# Designing a minibinder against an Akkermansia disulfide reductase

The target is a TlpA family protein disulfide reductase from Akkermansia sp., and the sequence here may be just one domain of it.

Target sequence: MGKPLSEWSSMPSGPLAEEMKGQTYMLEDGKLKKKDGKLNAKYFILYFSASWCGPCCRNAPHSVESYNKVVKENPDVEVIMCNLDQNLEAAQKWAAANNMPWPVLLRKDLTEMAKKVAPRGIPTMVLMDKDGKALQSSQNMEQLVKAAGSSRPSR

The site is mostly loops. It includes Trp52, Leu84, Gln86, Leu110, the positively charged Arg107 and Lys115, and a stretch from Ala118 to Ile122. The binder is a 65-residue helical miniprotein that meets it with helices 2 and 3 and the loop between them.

Starting binder: NKEEEEEIEELFKFSLSIIKEFGSEEHVKILEKSYEEVKEEDDYPFFKIIATNLLMNAIERKLNQ

Structure prediction before any mutation:
Amino acid sequence: MGKPLSEWSSMPSGPLAEEMKGQTYMLEDGKLKKKDGKLNAKYFILYFSASWCGPCCRNAPHSVESYNKVVKENPDVEVIMCNLDQNLEAAQKWAAANNMPWPVLLRKDLTEMAKKVAPRGIPTMVLMDKDGKALQSSQNMEQLVKAAGSSRPSR
Amino acid sequence: NKEEEEEIEELFKFSLSIIKEFGSEEHVKILEKSYEEVKEEDDYPFFKIIATNLLMNAIERKLNQ
């Protein structure tokens, strides 16, 4: 008596991932192309940012370094940039300029959960569980990844 | 809600006047497009972010002249 298929299909895709499925872009060969990130992550960091924002531009290279260090190989956490640029062309130019490694939601495609947690200012990162509950906000990606690790259910 | 809609319109008009005077033509276009895209109350937070950041940029440009 093996495991039922429904048990396998119930593995960890939550409402937040379902809203983003088919909606994000990733940089490939200098262009943003539709591609999903780690939809099975236990936690998501919604990273609100824009290329017209000076502090955001200063933050972006540090965030790329942090992503490559603590997120890229971590199956439990994904970063989604909620990009507030005016269109795909602007977001693409900026992503290419920084070799951005994360999935991007364009302004027009921001999800209901992203809208509910929109910060007062940018750059801001919001750590969320897969059910869309906001847990913590910061401008420091590594801090949020550590916070996600300490939230891990043990029993 | 009518009160929040009026607040957004007032923010747009104020920001536009400042950005036209001290900001860039590119930033004027960004502000205008962002305002045109406000269709529902759940767009208000994103417009506020955009307008506020463009305002601060314009103010910084003026102070650094």

Every structure and outcome here is computed, with no experiment behind it. Each trial edits the working design, the best so far, and is compared with it.

## Trial 1: D42G

The binder's Asp42 sits in the loop, near the like charge of the target's Glu112. What happens if it becomes glycine?

The prediction is essentially unchanged, so Asp42 stays. The variant has no reliable pose to inspect, but removing that possible repulsion seems to buy little.

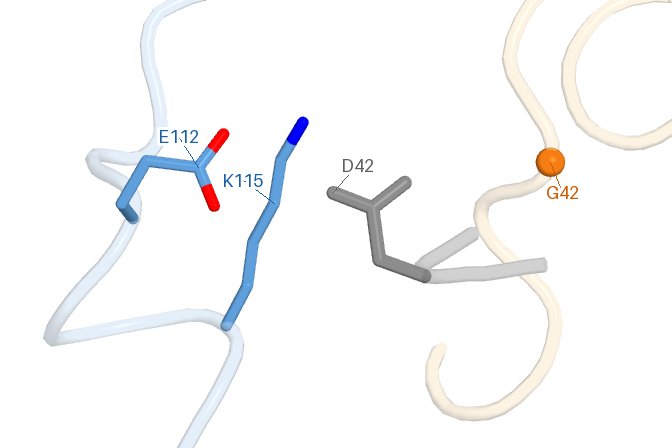
D42G laid onto the earlier pose near Glu112 and Lys115, with the old side chain gray, the new one orange and target residues blue. These views use one predicted model apiece and draw its polar contacts as dashes; the text counts only contacts that most of the models share.

## Trial 2: I30D and K33G

On helix 2, Ile30 rests on the target's Trp52 and Lys33 on its Gln86. How do aspartate and glycine fare in their places?

The pair underperforms in silico and is dropped. Its placement is uncertain. A charge against the tryptophan ring could be costly, as could a flexible glycine in a helix, and this trial cannot separate them.

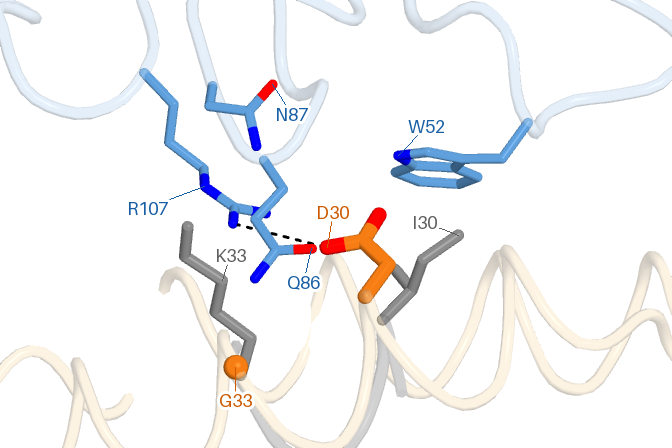
I30D and K33G, with the target's Trp52, Gln86, Asn87 and Arg107.

## Trial 3: I50Q

Ile50, on helix 3, also lies against the target's Trp52. What does a polar glutamine do here?

The prediction is a draw, and Ile50 remains. Gln50 still touches Trp52 and hydrogen-bonds to the target's Arg107. Neighboring binder residues gain some contacts and lose others, so the changes may cancel.

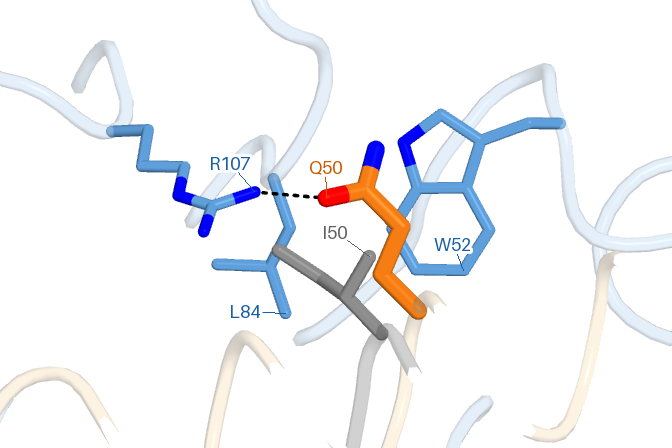
I50Q, with the target's Trp52, Leu84 and Arg107.

## Trial 4: F46A

Phe46, on helix 3, nestles among the target's Phe48, Leu84, Arg107, Leu110, Lys115 and Ala118. How does alanine compare?

It is a poorer predicted binder and is set aside. No dependable pose emerges, but a methyl group probably leaves too much of this largely greasy patch uncovered.

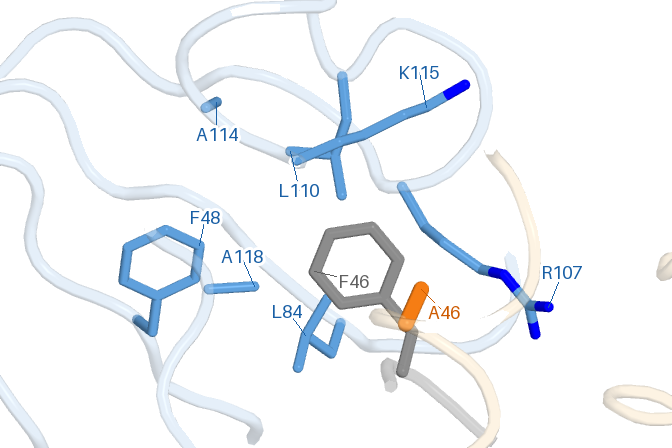
F46A, with target residues including Phe48, Leu84, Leu110 and Ala118.

## Trial 5: F46I

What if the same Phe46, with its broad reach across that patch, becomes isoleucine?

F46I comes out ahead in the prediction and enters the working design. Ile46 touches only Arg107, Leu110 and Lys115. Meanwhile the binder's Ile49 picks up the target's Ala118, and Asp42 no longer sits close to Glu112. A medium-sized hydrophobic side chain may cover enough of the patch while letting its neighbors settle better.

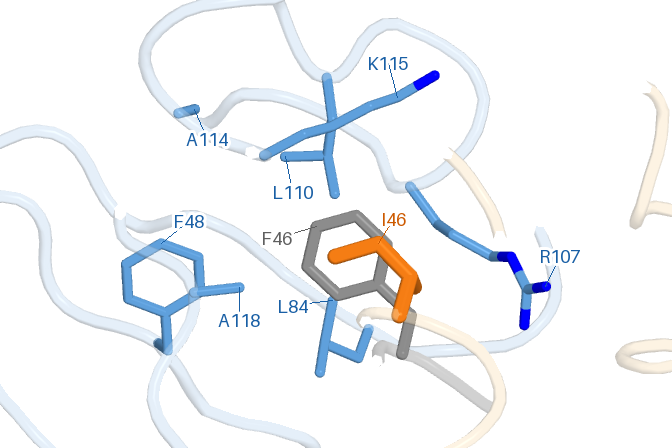
F46I, with target residues including Arg107, Leu110, Lys115 and Ala118.

## Trial 6: I50F

Ile50 now contacts the target's Trp52, Leu84 and Arg107. What does phenylalanine make of that space?

The result is a large predicted loss, so Ile50 stays. The model cannot place this variant with confidence, though a rigid ring may simply be too bulky here.

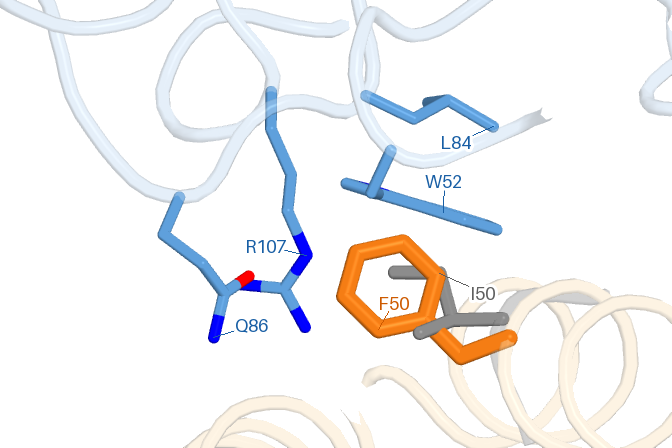
I50F, with the target's Trp52, Leu84, Gln86 and Arg107.

## Trial 7: D42E

In the working design, Asp42 leans on the target's Lys115 and forms a salt bridge with it. Does a longer acid, glutamate, change anything?

The prediction hardly moves, and the edit is not kept. Glu42 has no lasting contact with the target, while the binder's Asn53 gains a hydrogen bond to the backbone of Arg120. Together with the glycine trial, this suggests that little depends on position 42.

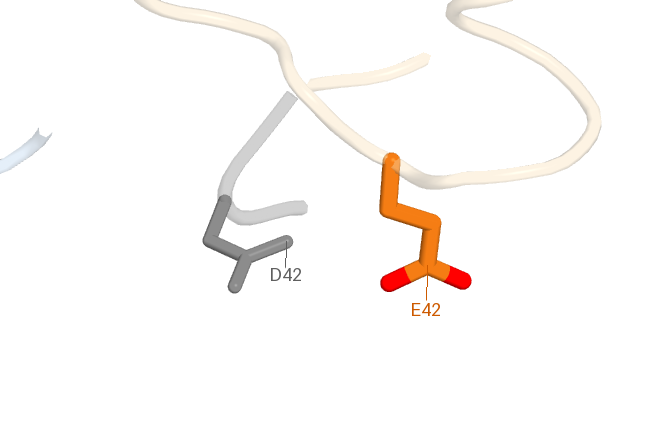
D42E, with the old binder laid onto the new pose and no target residue close enough to draw.

## Trial 8: V38L and D43E

Val38, on helix 2, makes no consistent target contact, while Asp43, in the loop, pairs with the target's Lys115. What comes of lengthening both, to leucine and glutamate?

Together they are predicted to strengthen binding, and both are carried forward. Leu38 just grazes Arg107, and Glu43 keeps the salt bridge while also lying against Lys115, replacing Asp42 in that packing role. Asn53 again bonds to the Arg120 backbone. Extra reach may help, but neither edit can be credited alone.

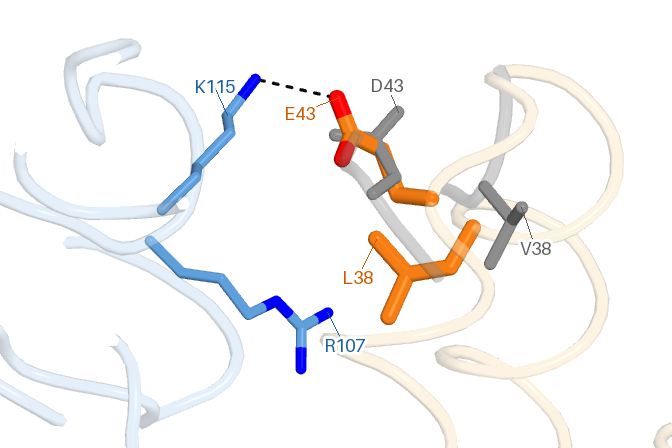
V38L and D43E, with the target's Arg107 and Lys115.

## Trial 9: I46E and I49L

On helix 3, Ile46 touches the target's Arg107 and Leu110, and Ile49 its Ala118 and Pro119. How does the binder respond to glutamate at 46 and leucine at 49?

It falls far behind in the prediction, and both isoleucines stay. There is no trustworthy pose. Burying a charge near Leu110 is a plausible cost even with an arginine nearby, but leucine's different shape could also contribute.

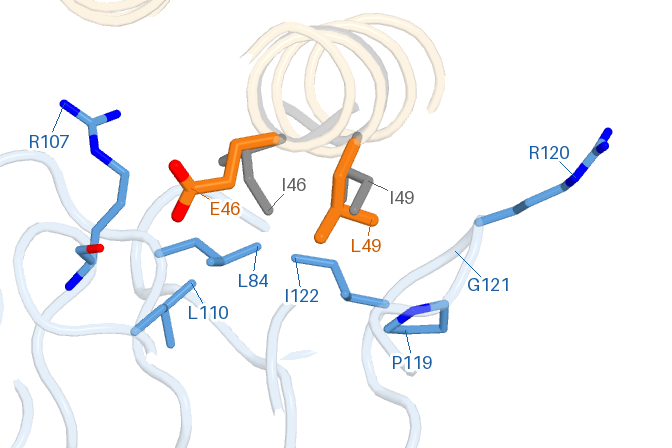
I46E and I49L, with target residues including Arg107, Leu110 and Pro119.

## Trial 10: L54D

Leu54, on helix 3, sits against the target's Trp52. What happens with aspartate there?

Predicted binding weakens sharply, so Leu54 is retained. The pose is unresolved, but a short, charged side chain is likely a poor cover for the broad aromatic ring.

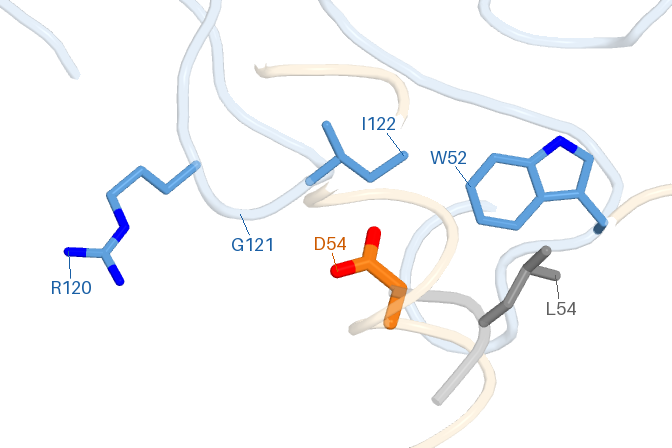
L54D laid onto the earlier pose, with the target's Trp52, Arg120, Gly121 and Ile122.

## Trial 11: E37D

Glu37, on helix 2, forms a salt bridge with the target's Arg107. Does shortening it to aspartate matter?

It does: this is a predicted gain, and Asp37 joins the working design. The salt bridge persists, and the binder's Ile49 adds a contact with Arg120. A shorter acid might hold the charge pair with less freedom to move, though the contacts hardly explain the gain.

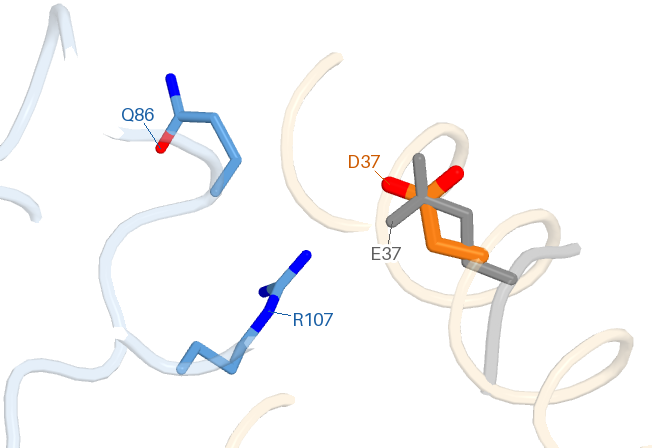
E37D, with the target's Gln86 and Arg107.

## Trial 12: E60D

Glu60, further along helix 3, has no persistent contact with the target. What does the same shortening do here?

The two designs come out level in silico, and Glu60 stays. Asp60 also stays clear of the target, which probably explains the tie. Ile49 loses its Arg120 contact at no evident cost.

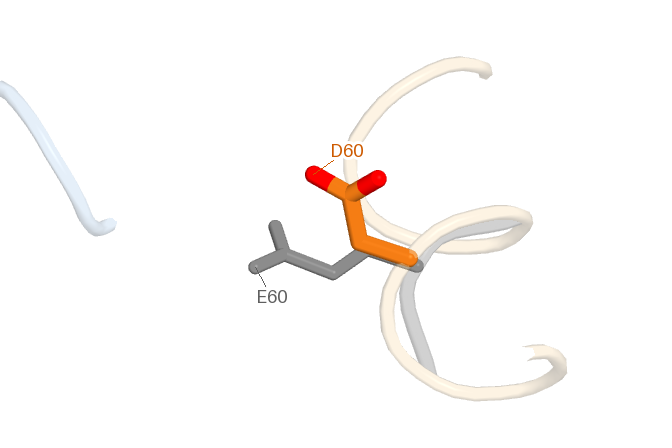
E60D, with no target residue close enough to draw.

## Trial 13: I49Y

Ile49 lies along the target's Ala118, Pro119 and Arg120. How does tyrosine suit that loop?

I49Y underperforms badly in silico and is discarded. With no convincing pose, the reason is a guess: the loop may leave too little room for a large ring with a polar tip.

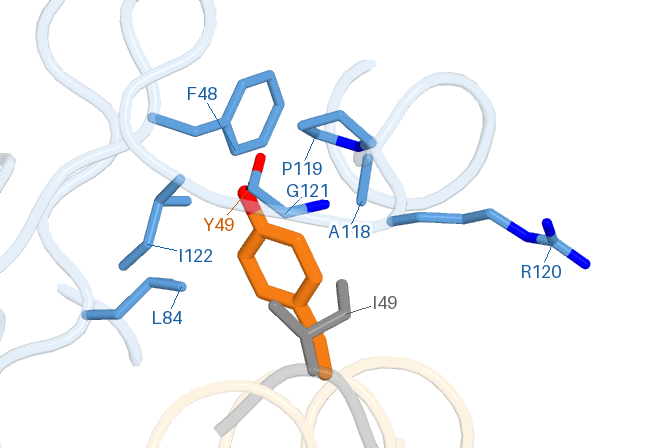
I49Y, with target residues including Ala118, Pro119 and Arg120.

## Trial 14: I50Q

Ile50 currently rests on the target's Trp52 and Arg107. How does glutamine fare now that the surrounding binder has changed?

This time it is a much poorer predicted binder, and Ile50 stays. Gln50 again touches Trp52 and hydrogen-bonds to Arg107. However, the binder loses Asp37's salt bridge to Arg107, His27's hydrogen bond to the Trp52 backbone and Glu43's packing against Lys115, despite new contacts from Asp42 and Ile46. Glutamine may disturb an arrangement that the starting design did not rely on, so an edit that is neutral in one background can be costly in another.

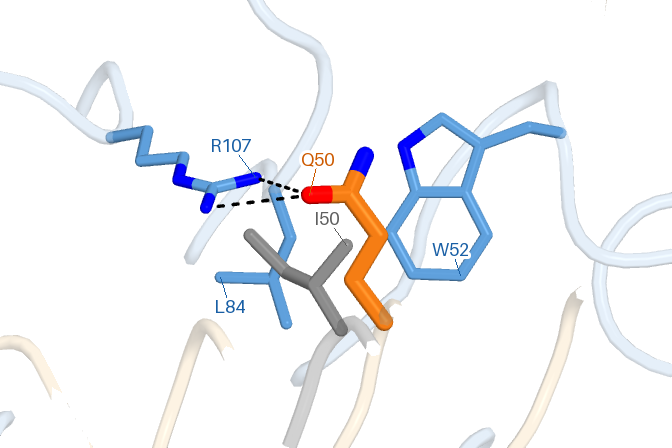
I50Q, with the target's Trp52, Leu84 and Arg107.

## Trial 15: S34W

Ser34, on helix 2, hydrogen-bonds to the target's Arg107. What follows from replacing it with tryptophan?

A steep predicted loss follows, and the serine remains. Trp34 makes plenty of contact, lying against Leu84 and Arg107 and hydrogen-bonding with both. But Glu43 gives up Lys115 to Asp42, and Ile46 trades Arg107 for Leu84. The big ring seems to win its own contacts by shifting the rest of the interface.

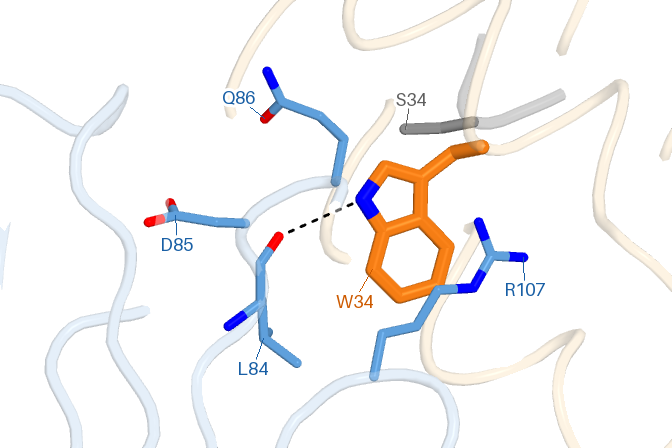
S34W, with the target's Leu84, Asp85, Gln86 and Arg107.

## Trial 16: L54M

Leu54 still leans on the target's Trp52. How does methionine compare?

L54M outperforms the working design in silico and is adopted. Met54 keeps the Trp52 contact, while the binder's Ile30 gains Gln86 and Ile49 lets go of Arg120. Methionine is nonpolar, unlike aspartate, and more flexible than leucine, so it may mold better to the ring.

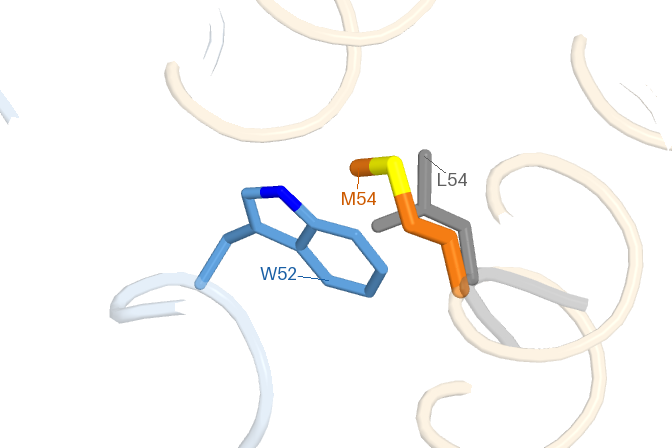
L54M, with the target's Trp52.

## Trial 17: I50M

Ile50 sits against the target's Trp52 and Arg107 as well. What does methionine do at this position?

The variant lands far behind in the prediction and is not kept. Met50 touches Trp52 but not Arg107. The binder also loses Leu38's contact with Arg107, Glu43's salt bridge to Lys115 and Asn53's contact with Gly121, while Asp42 pairs with Lys115 but nears the like-charged Glu112. Isoleucine's compact, branched shape may be what holds the evolved interface in register.

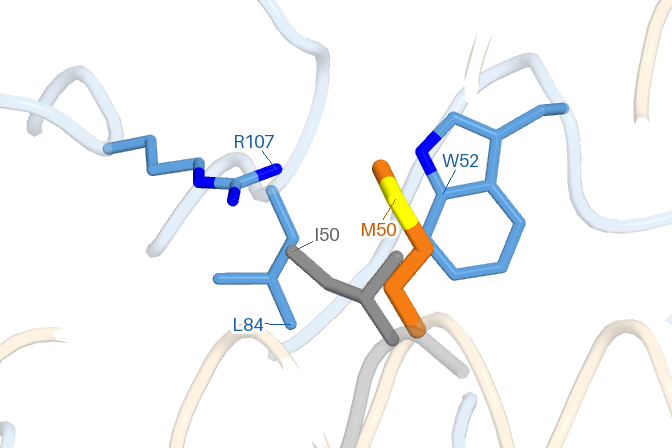
I50M, with the target's Trp52, Leu84 and Arg107.

## The resulting design

The overall best is the design from trial 16, carrying E37D, V38L, D43E, F46I and L54M. It is a far better predicted binder than the start, and its interface is modelled with confidence.

Final binder: NKEEEEEIEELFKFSLSIIKEFGSEEHVKILEKSYEDLKEEDEYPIFKIIATNMLMNAIERKLNQ

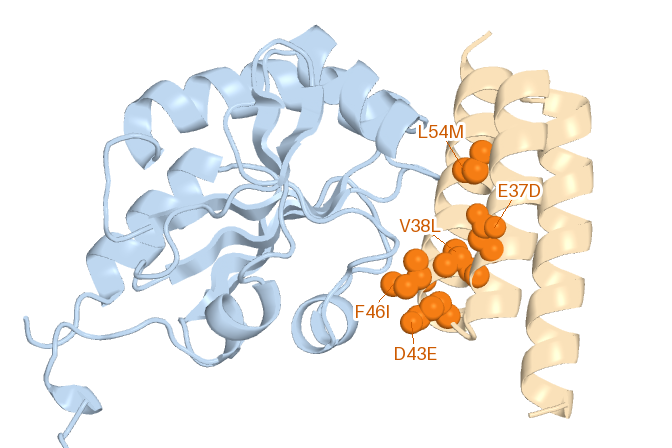
The final complex, with the target pale blue, the binder pale orange and the side chains that differ from the start as orange spheres.

## What this target wants from a binder

The predictions favor a largely nonpolar cover for the target's Trp52, supplied by the binder's Ile30, Ile50 and Met54, with His27 and Asn53 alongside. Methionine beats leucine at 54, while nothing tried improves on isoleucine at 50. Medium-sized hydrophobic side chains also suit position 46, against the target's Arg107, Leu110 and Lys115, and position 49, against its Ala118 and Pro119.

Polar contacts complete the modelled interface. The binder's Ser34 hydrogen-bonds to Arg107, Glu43 pairs with Lys115, and Asn53 bonds to the backbone of Arg120 and Ile122. Leu38, which also touches Arg107, is favored together with Glu43. Aspartate is preferred to glutamate at 37, although its salt bridge is not among the final model's contacts. Positions 42 and 60 appear indifferent to the edits tried.

The predictions argue against large rings at 34, 49 and 50, alanine at 46 and aspartate at 54. Acids at 30 and 46 are suspect too, though each was tried only alongside another edit. Throughout, a side chain's fit with the whole interface appears to matter more than how much of the target it touches.